# Mutational series of a minibinder against Immunity protein 50

The target was Immunity protein 50 from Alphaproteobacteria, possibly represented here by a single domain.

Target sequence: MNRYGYSIFCDDIRNEAGGKLSFIGCYNGVIFISGQFPLVLPKLCVHIHILSPASQPFNSIAVRCYLPGEEKPFFEEPIETPERHDQTELVANLKTDTGAPLFIVAATSLIFAPLELRSSGLMRVRAAIDADQELRLGSLRIEHAA

The binding site consisted mainly of β-strands bearing hydrophobic and charged side chains, together with nearby loops and part of a helix. The binder was a 93-residue miniprotein.

Starting binder sequence: MSEEEKLQDLILKLLKKLAREGKITILSSRLVPLPPDEDDEAISSYAGQLVIVEIDGEKYTFILNRTKKKKIKGGDVYYEGLNYVVPKDEDDN

Modelled complex:
């Protein structure tokens, strides 16, 4: 029973009434650019989902983002998490249908505005969970337009 | 972290503590859009947290700014200091 996660890369994220989000200009894994590096994107957004089995509430989450070709993150911050007992209480009153696994979802949004790109390659997103588990949350390829 | 961001975090922690002690009741806590400072032209809204509490039968509303801003080389990043946790069933059949 494993934790997992993923990212949505897009041009813009808008907060909507009712606690929901709109993602505008989502990428299917690559962004094509023209011109020479360094290149500045006016905005690039990353929406992050991390899922943990209900039996393993989160203690801490930190998000790490890496530019293409770089081994050190250019952004690394802890993301506030609810107390463990609050997470447990969230799921305690739910009945799962037919024994389906129940997960807790942690979500956050990053809006880079602007974002400087220094090379082509993969922009990577990772999470450090409970200080000792690292998850790969996906990547966006930065590529020159043909 | 700015002094204002630290104050907003402390206010939220205090409200949660008082609710656990039974001194107030949190009726609602949800994310809402907030207008940013007029100098933040790159973003159309901050993430706000609307908190409605009840104290001795009276309702009070708080709106806390939950968006953090950090400088990075060559730009800025806006991100939420709040991790949203919800339950989810998965289809495993």
């Amino acid at each position: 029973m494993n934790r997992y996660g993923y990212s949505i890369f897009c041009d813009d994220i808008r907060n909507e009434a009712g606690g929901k989000l709109s993602f505008i200009g989502c990428y299917n894994g690559v962004i094509f650019i023209s011109g020479q590096f360094p290149l500045v994107l006016p905005k690039l957004c990353v929406h992050i989902h991390i899922l943990s089995p209900a039996s393993q509430p989160f203690n801490s989450i930190a998000v790490r983002c890496y530019l293409p070709g770089e081994e050190k993150p250019f952004f690394e911050e802890p993301i506030e998490t609810p107390e463990r007992h609050d997470q447990t209480e969230l799921v305690a009153n739910l009945k799962t249908d037919t024994g389906a696994p129940l997960f807790i979802v942690a979500a956050t949004s990053l809006i880079f505005a602007p974002l400087e790109l220094r090379s082509s390659g993969l922009m990577r997103v990772r999470a450090a969970i409970d200080a000792d588990q690292e998850l790969r949350l996906g990547s966006l390829r930065i590529e020159h337009a043909a | 972290m700015s002094e204002e961001e630290k104050l907003q975090d402390l206010i939220l922690k205090l409200l949660k503590k008082l609710a656990r002690e039974g001194k107030i009741t949190i009726l609602s806590s949800r994310l809402v859009p907030l207008p940013p400072d007029e100098d933040d032209e790159a973003i159309s809204s901050y993430a706000g947290q609307l908190v409605i509490v009840e104290i001795d039968g009276e309702k009070y509303t708080f709106i806390l700014n939950r968006t953090k801003k950090k400088k990075i080389k060559g730009g800025d990043v806006y991100y939420e200091g709040l991790n949203y946790v919800v339950p989810k069933d998965e289809d495993d059949n």

All structures and outcomes below were computed, not measured. Each mutant was built on, and compared with, the best design up to that point, called the reference.

## 1. R66E and L82Y

Together, R66E and L82Y were predicted to destabilize the complex severely. Binder R66 had formed a salt bridge with target E80, while binder L82 only grazed target I79, E80 and A107. The mutant could not be placed reliably on the target. Facing one carboxylate with another plausibly caused repulsion, although the bulkier tyrosine may also have contributed.

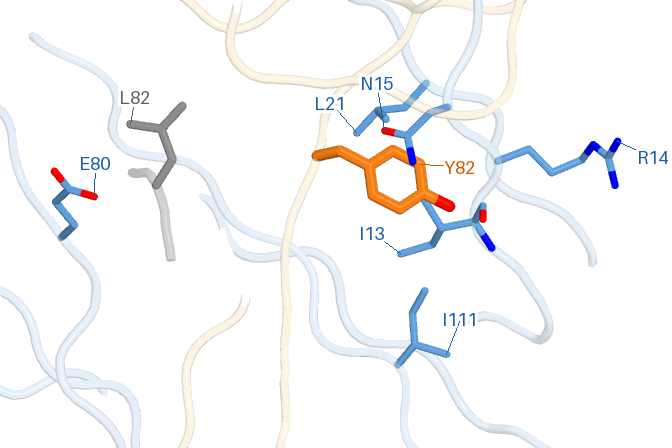
L82Y overlaid on the reference pose near target R14, N15 and E80, with the old side chain gray, the new one orange and target residues blue. Here and below, any dashes link polar atoms that lie close in one sampled model; a bond that most other predictions lack is treated as absent in the text.

## 2. K73V and G81L

The K73V/G81L mutant underperformed in silico by a wide margin. Binder K73 had rested against target R118 despite their like charges, and binder G81 had shared a backbone hydrogen bond with target E80. No dependable binding mode emerged, so any relief of charge repulsion was apparently outweighed. The two mutations' effects could not be separated.

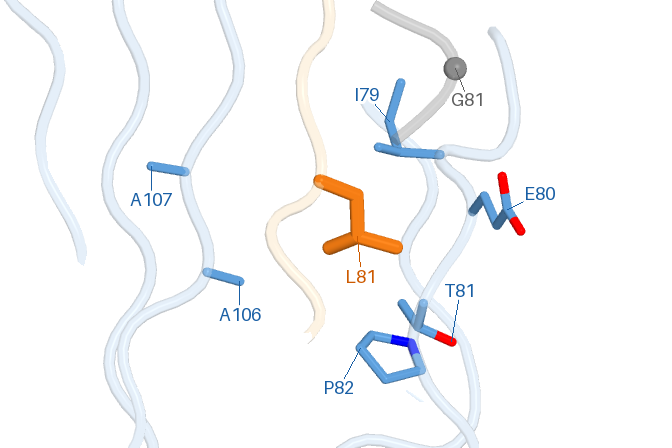
G81L overlaid on the reference pose, with target I79, E80 and T81.

## 3. G74I and E90W

Combining G74I with E90W was predicted to be very harmful. Binder G74 had sat in a loop skimming target P114, L115 and E116. Binder E90 had hydrogen-bonded to target Y4, paired its backbone with P101 and leaned on F103. The mutant's placement was uncertain. A branched residue may have strained the glycine loop, or tryptophan may have fitted poorly in place of glutamate.

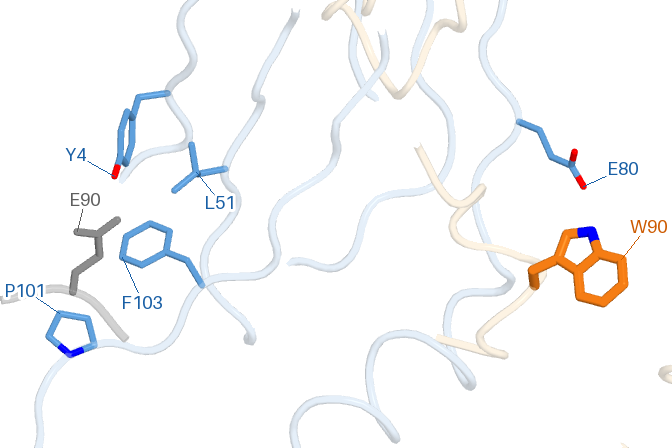
E90W overlaid on the reference pose, with target Y4, P101 and F103.

## 4. Y79Q

Y79Q alone was predicted to destabilize the complex greatly. From the binder's fifth strand, Y79 had packed against target F75, E77, I79 and L110. With glutamine there, no convincing pose was found. A smaller, polar side chain probably could not replace the aromatic ring on this largely hydrophobic patch.

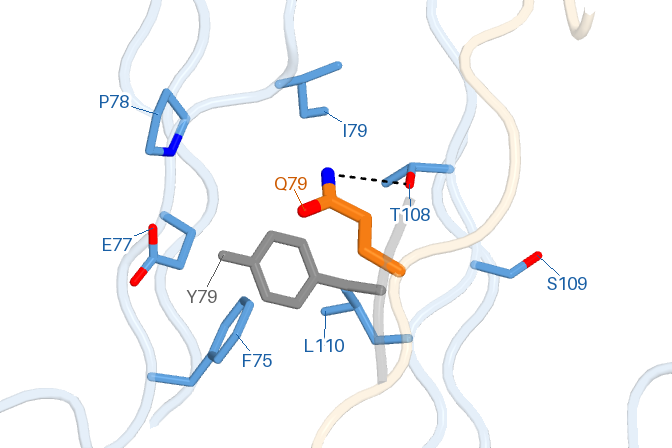
Y79Q with target F75, E77, I79 and L110.

## 5. K73W

K73W strongly underperformed in silico. It removed the binder's positive charge beside target R118, yet left no well-defined complex. Both hydrophobic replacements tried here had now fared badly, this one without a second mutation. The loop may have needed a flexible, polar residue, although the contacts did not establish why.

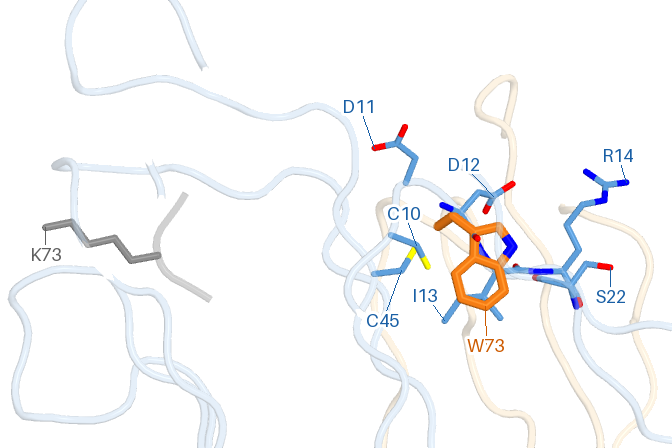
K73W overlaid on the reference pose, with target D11, D12 and R14.

## 6. Y84L

Y84L was predicted to stabilize the complex, and this mutant became the reference. Binder Y84 had made a backbone hydrogen bond with target A107, whereas leucine only brushed V105, A106 and A107. Binder E90 also lost its hydrogen bonds to target Y4 and P101. These losses did not explain the gain, though the smaller side chain may have let the loop settle differently.

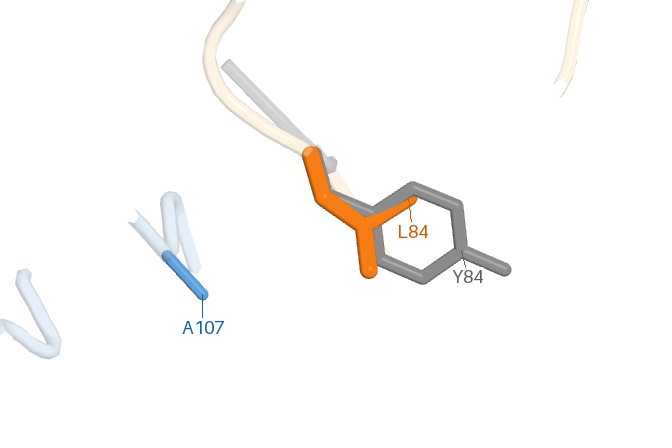
Y84L beside target A107.

## 7. E80Y

The binder mutation E80Y was predicted to be harmless but no improvement, and was not kept. The glutamate had made only glancing contact with target I79, T108 and S109. Tyrosine hydrogen-bonded to target N15 and S109, with backbone bonds to T108 and S109, and binder L82 gained packing against target A107. However, binder P87 lost its contact with target L94, and binder K88 its backbone bond to target F103. Gains and losses may have cancelled.

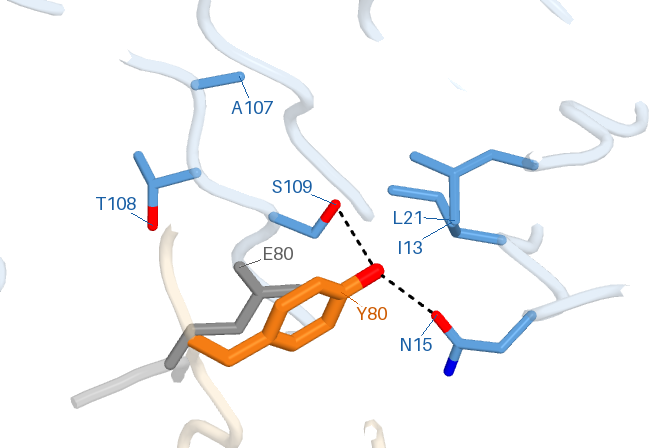
Binder E80Y with target N15, T108 and S109.

## 8. E80I

At the same binder position, E80I performed much like the reference in silico and was set aside. Isoleucine made a backbone hydrogen bond to target T108. Since acidic, aromatic and aliphatic residues all fared similarly, this side chain probably mattered little.

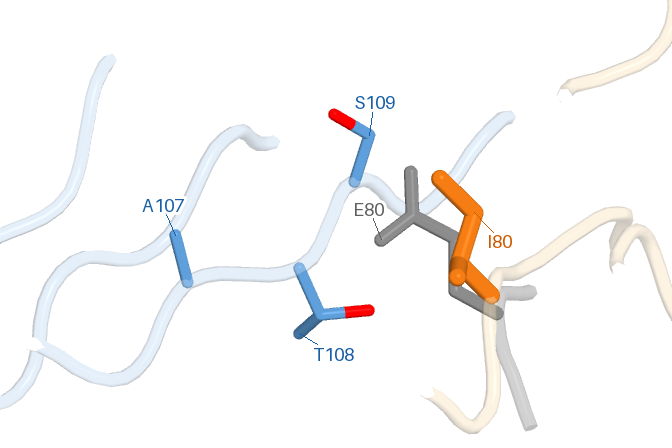
Binder E80I with target A107, T108 and S109.

## 9. G81P

G81P outperformed the reference in silico and was carried forward with Y84L. Binder G81 had by now retained only slight contact with target I79 and E80. Proline packed against target E80 and the adjacent binder L82 settled onto target A107, although binder Y79 lost its packing with target L110. Proline restricts backbone rotation, so it may have held the loop in a shape suited to the site.

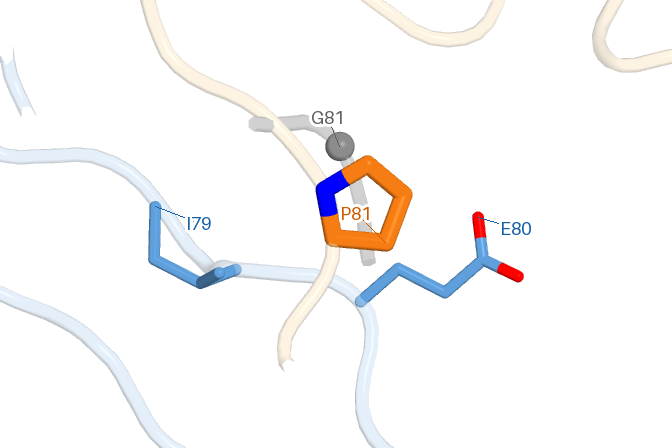
G81P beside target I79 and E80.

## 10. I43F

A large destabilization of the complex was predicted for I43F. Both side chains lay against target I111, and the mutant even added hydrogen bonds from binder S44 to target D12 and from binder K73 to target R118. The contacts therefore did not account for the result. The larger ring may have fitted this spot less well.

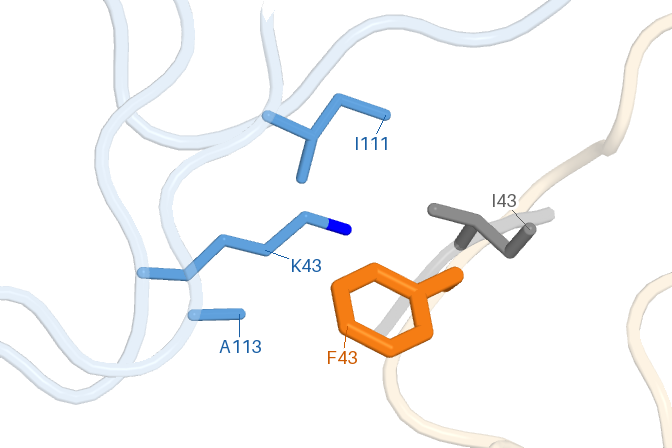
I43F with target K43, I111 and A113.

## 11. V86I

V86I was predicted to leave the stability of the complex about unchanged and was not retained. Binder V86 had scarcely reached target V105, whereas isoleucine packed against L90 and L94. The added hydrophobic contact was chemically reasonable but brought no clear advantage.

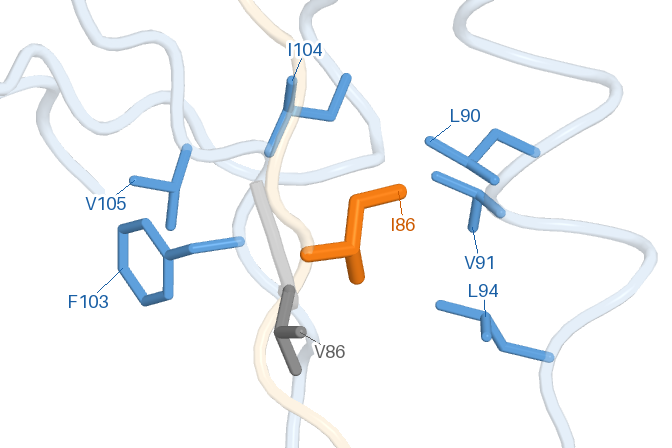
V86I with target L90, L94 and V105.

## 12. D91E

The conservative mutation D91E was neutral in silico, so the reference stood. Binder D91 had no consistent partner, and the longer glutamate only just reached target T98. The position was probably too peripheral to matter much.

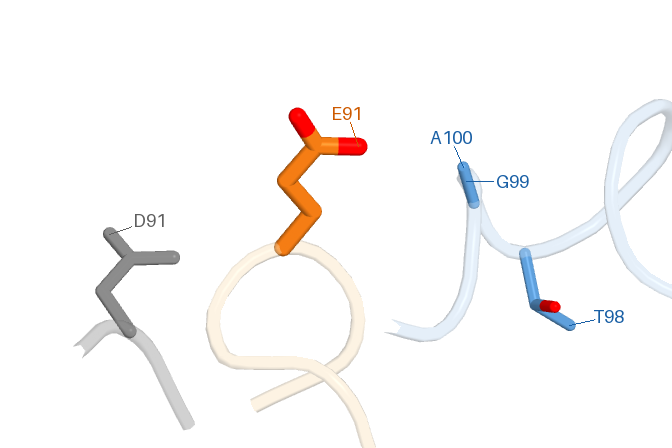
D91E near target T98, G99 and A100, with the reference binder overlaid on the mutant's pose.

## 13. K70R and N83Q

K70R and N83Q were jointly predicted to be helpful, and both entered the reference. At binder position 70, arginine kept the salt bridge and packing with target E77 but gave up lysine's contacts with F75 and the E76 backbone. At binder position 83, glutamine preserved the backbone hydrogen bond to target A107. Elsewhere, binder S44 gained packing against target R14, and binder Y79 recovered its contact with target L110. The benefit may have come from these indirect adjustments, and neither mutation could be credited alone.

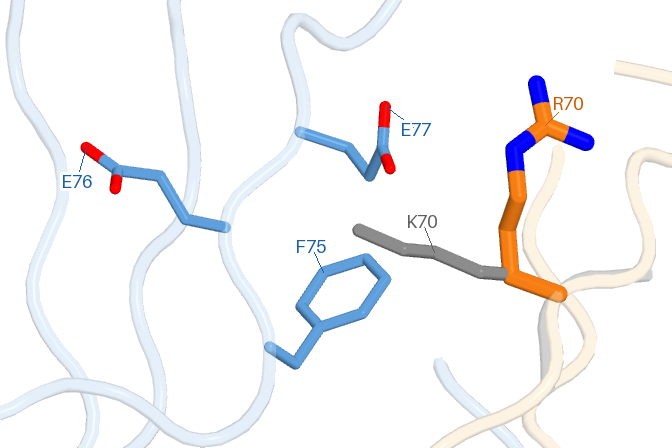
K70R with target F75, E76 and E77.

## 14. L84P

L84P was predicted to be highly harmful. In the current reference, binder L84 had nestled against target P82, D86, Q87 and L90, in and near the helix. Proline made no lasting contact, and the binder shifted. Binder K16 lost its salt bridge to target E83, binder S45 its hydrogen bond to target N15, and binder Y79 its packing with target I79. Proline probably lacked the reach of leucine and may also have distorted the backbone.

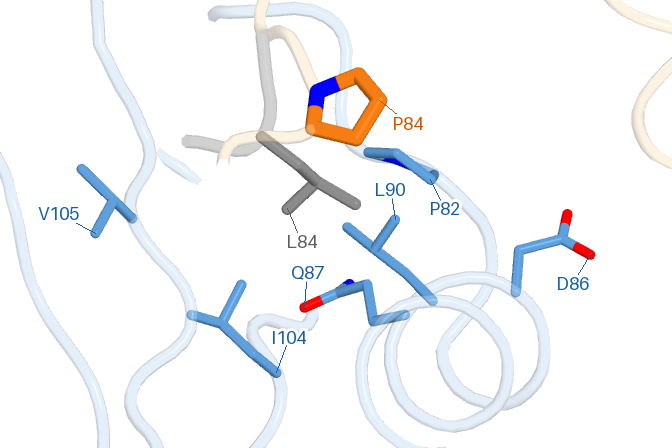
L84P with target P82, D86, Q87 and L90.

## 15. Y78I

In silico, Y78I underperformed the reference severely. Its backbone hydrogen bond to target I111 survived, and binder G74 and D76 gained backbone bonds to target E116 and P114, respectively. However, binder P33 and S44 lost their packing against target N15 and R14. Tyrosine may have helped position those other parts of the binder, a role its direct target contact did not reveal.

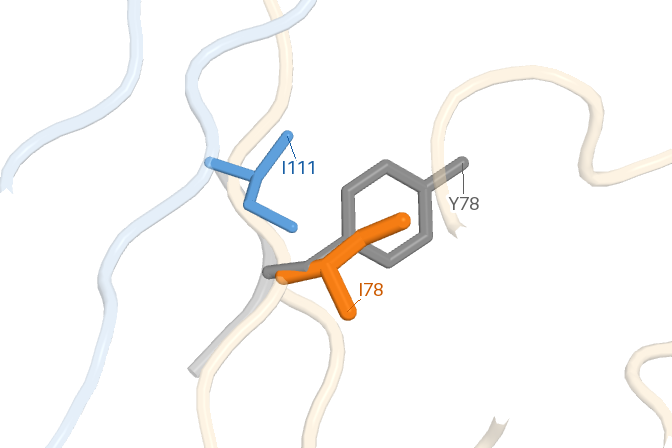
Y78I beside target I111.

## 16. G74R and P87L

The pairing of G74R with P87L was predicted to destabilize the complex sharply. Binder G74 had lightly touched target P114 and E116, and binder P87 had rested on target L94. The mutant yielded no trustworthy pose. Both mutants lacking G74 fared badly, consistent with a loop that needed glycine, but each carried a second mutation that could have been responsible.

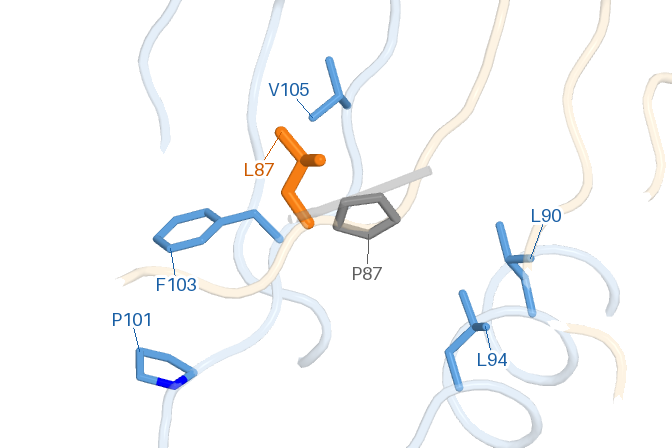
P87L with target L90, L94 and F103.

## Best design and target preferences

The best design carried K70R, G81P, N83Q and Y84L. It far outperformed the starting design in silico, and its interface was predicted with confidence.

Final binder sequence: MSEEEKLQDLILKLLKKLAREGKITILSSRLVPLPPDEDDEAISSYAGQLVIVEIDGEKYTFILNRTKKRKIKGGDVYYEPLQLVVPKDEDDN

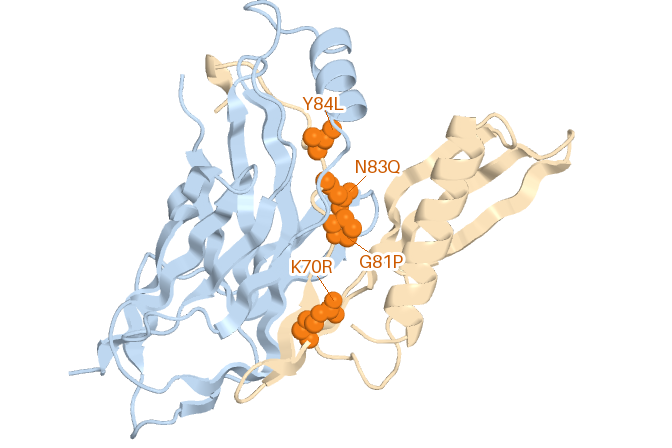
The final complex, with the target pale blue, the binder pale orange and side chains that differ from the start shown as orange spheres.

The predictions favored an extended binder segment, residues 76 to 85, that formed backbone hydrogen bonds with target A113, I111, A107 and V105. Hydrophobic side chains covered the adjoining surface: binder I72 and V77 around target F112, an aromatic ring at binder 79 against target F75, I79 and L110, and binder L82 near target I61 and A106. Leucine was preferred at binder 84, beside the target helix, proline at 81, tyrosine at 78, and isoleucine over phenylalanine at 43. Basic binder residues K16, R66 and R70 complemented target E83, E80 and E77.

Binder positions 80, 86 and 91 tolerated the mutations tried, and extra contacts alone did not signal improvement. In the binder, the predictions disfavored replacing the rings at 78 and 79, introducing proline at 84, and making K73 hydrophobic. With less certainty, because the evidence came from double mutants, they also argued against reversing the charge at 66 or replacing G74.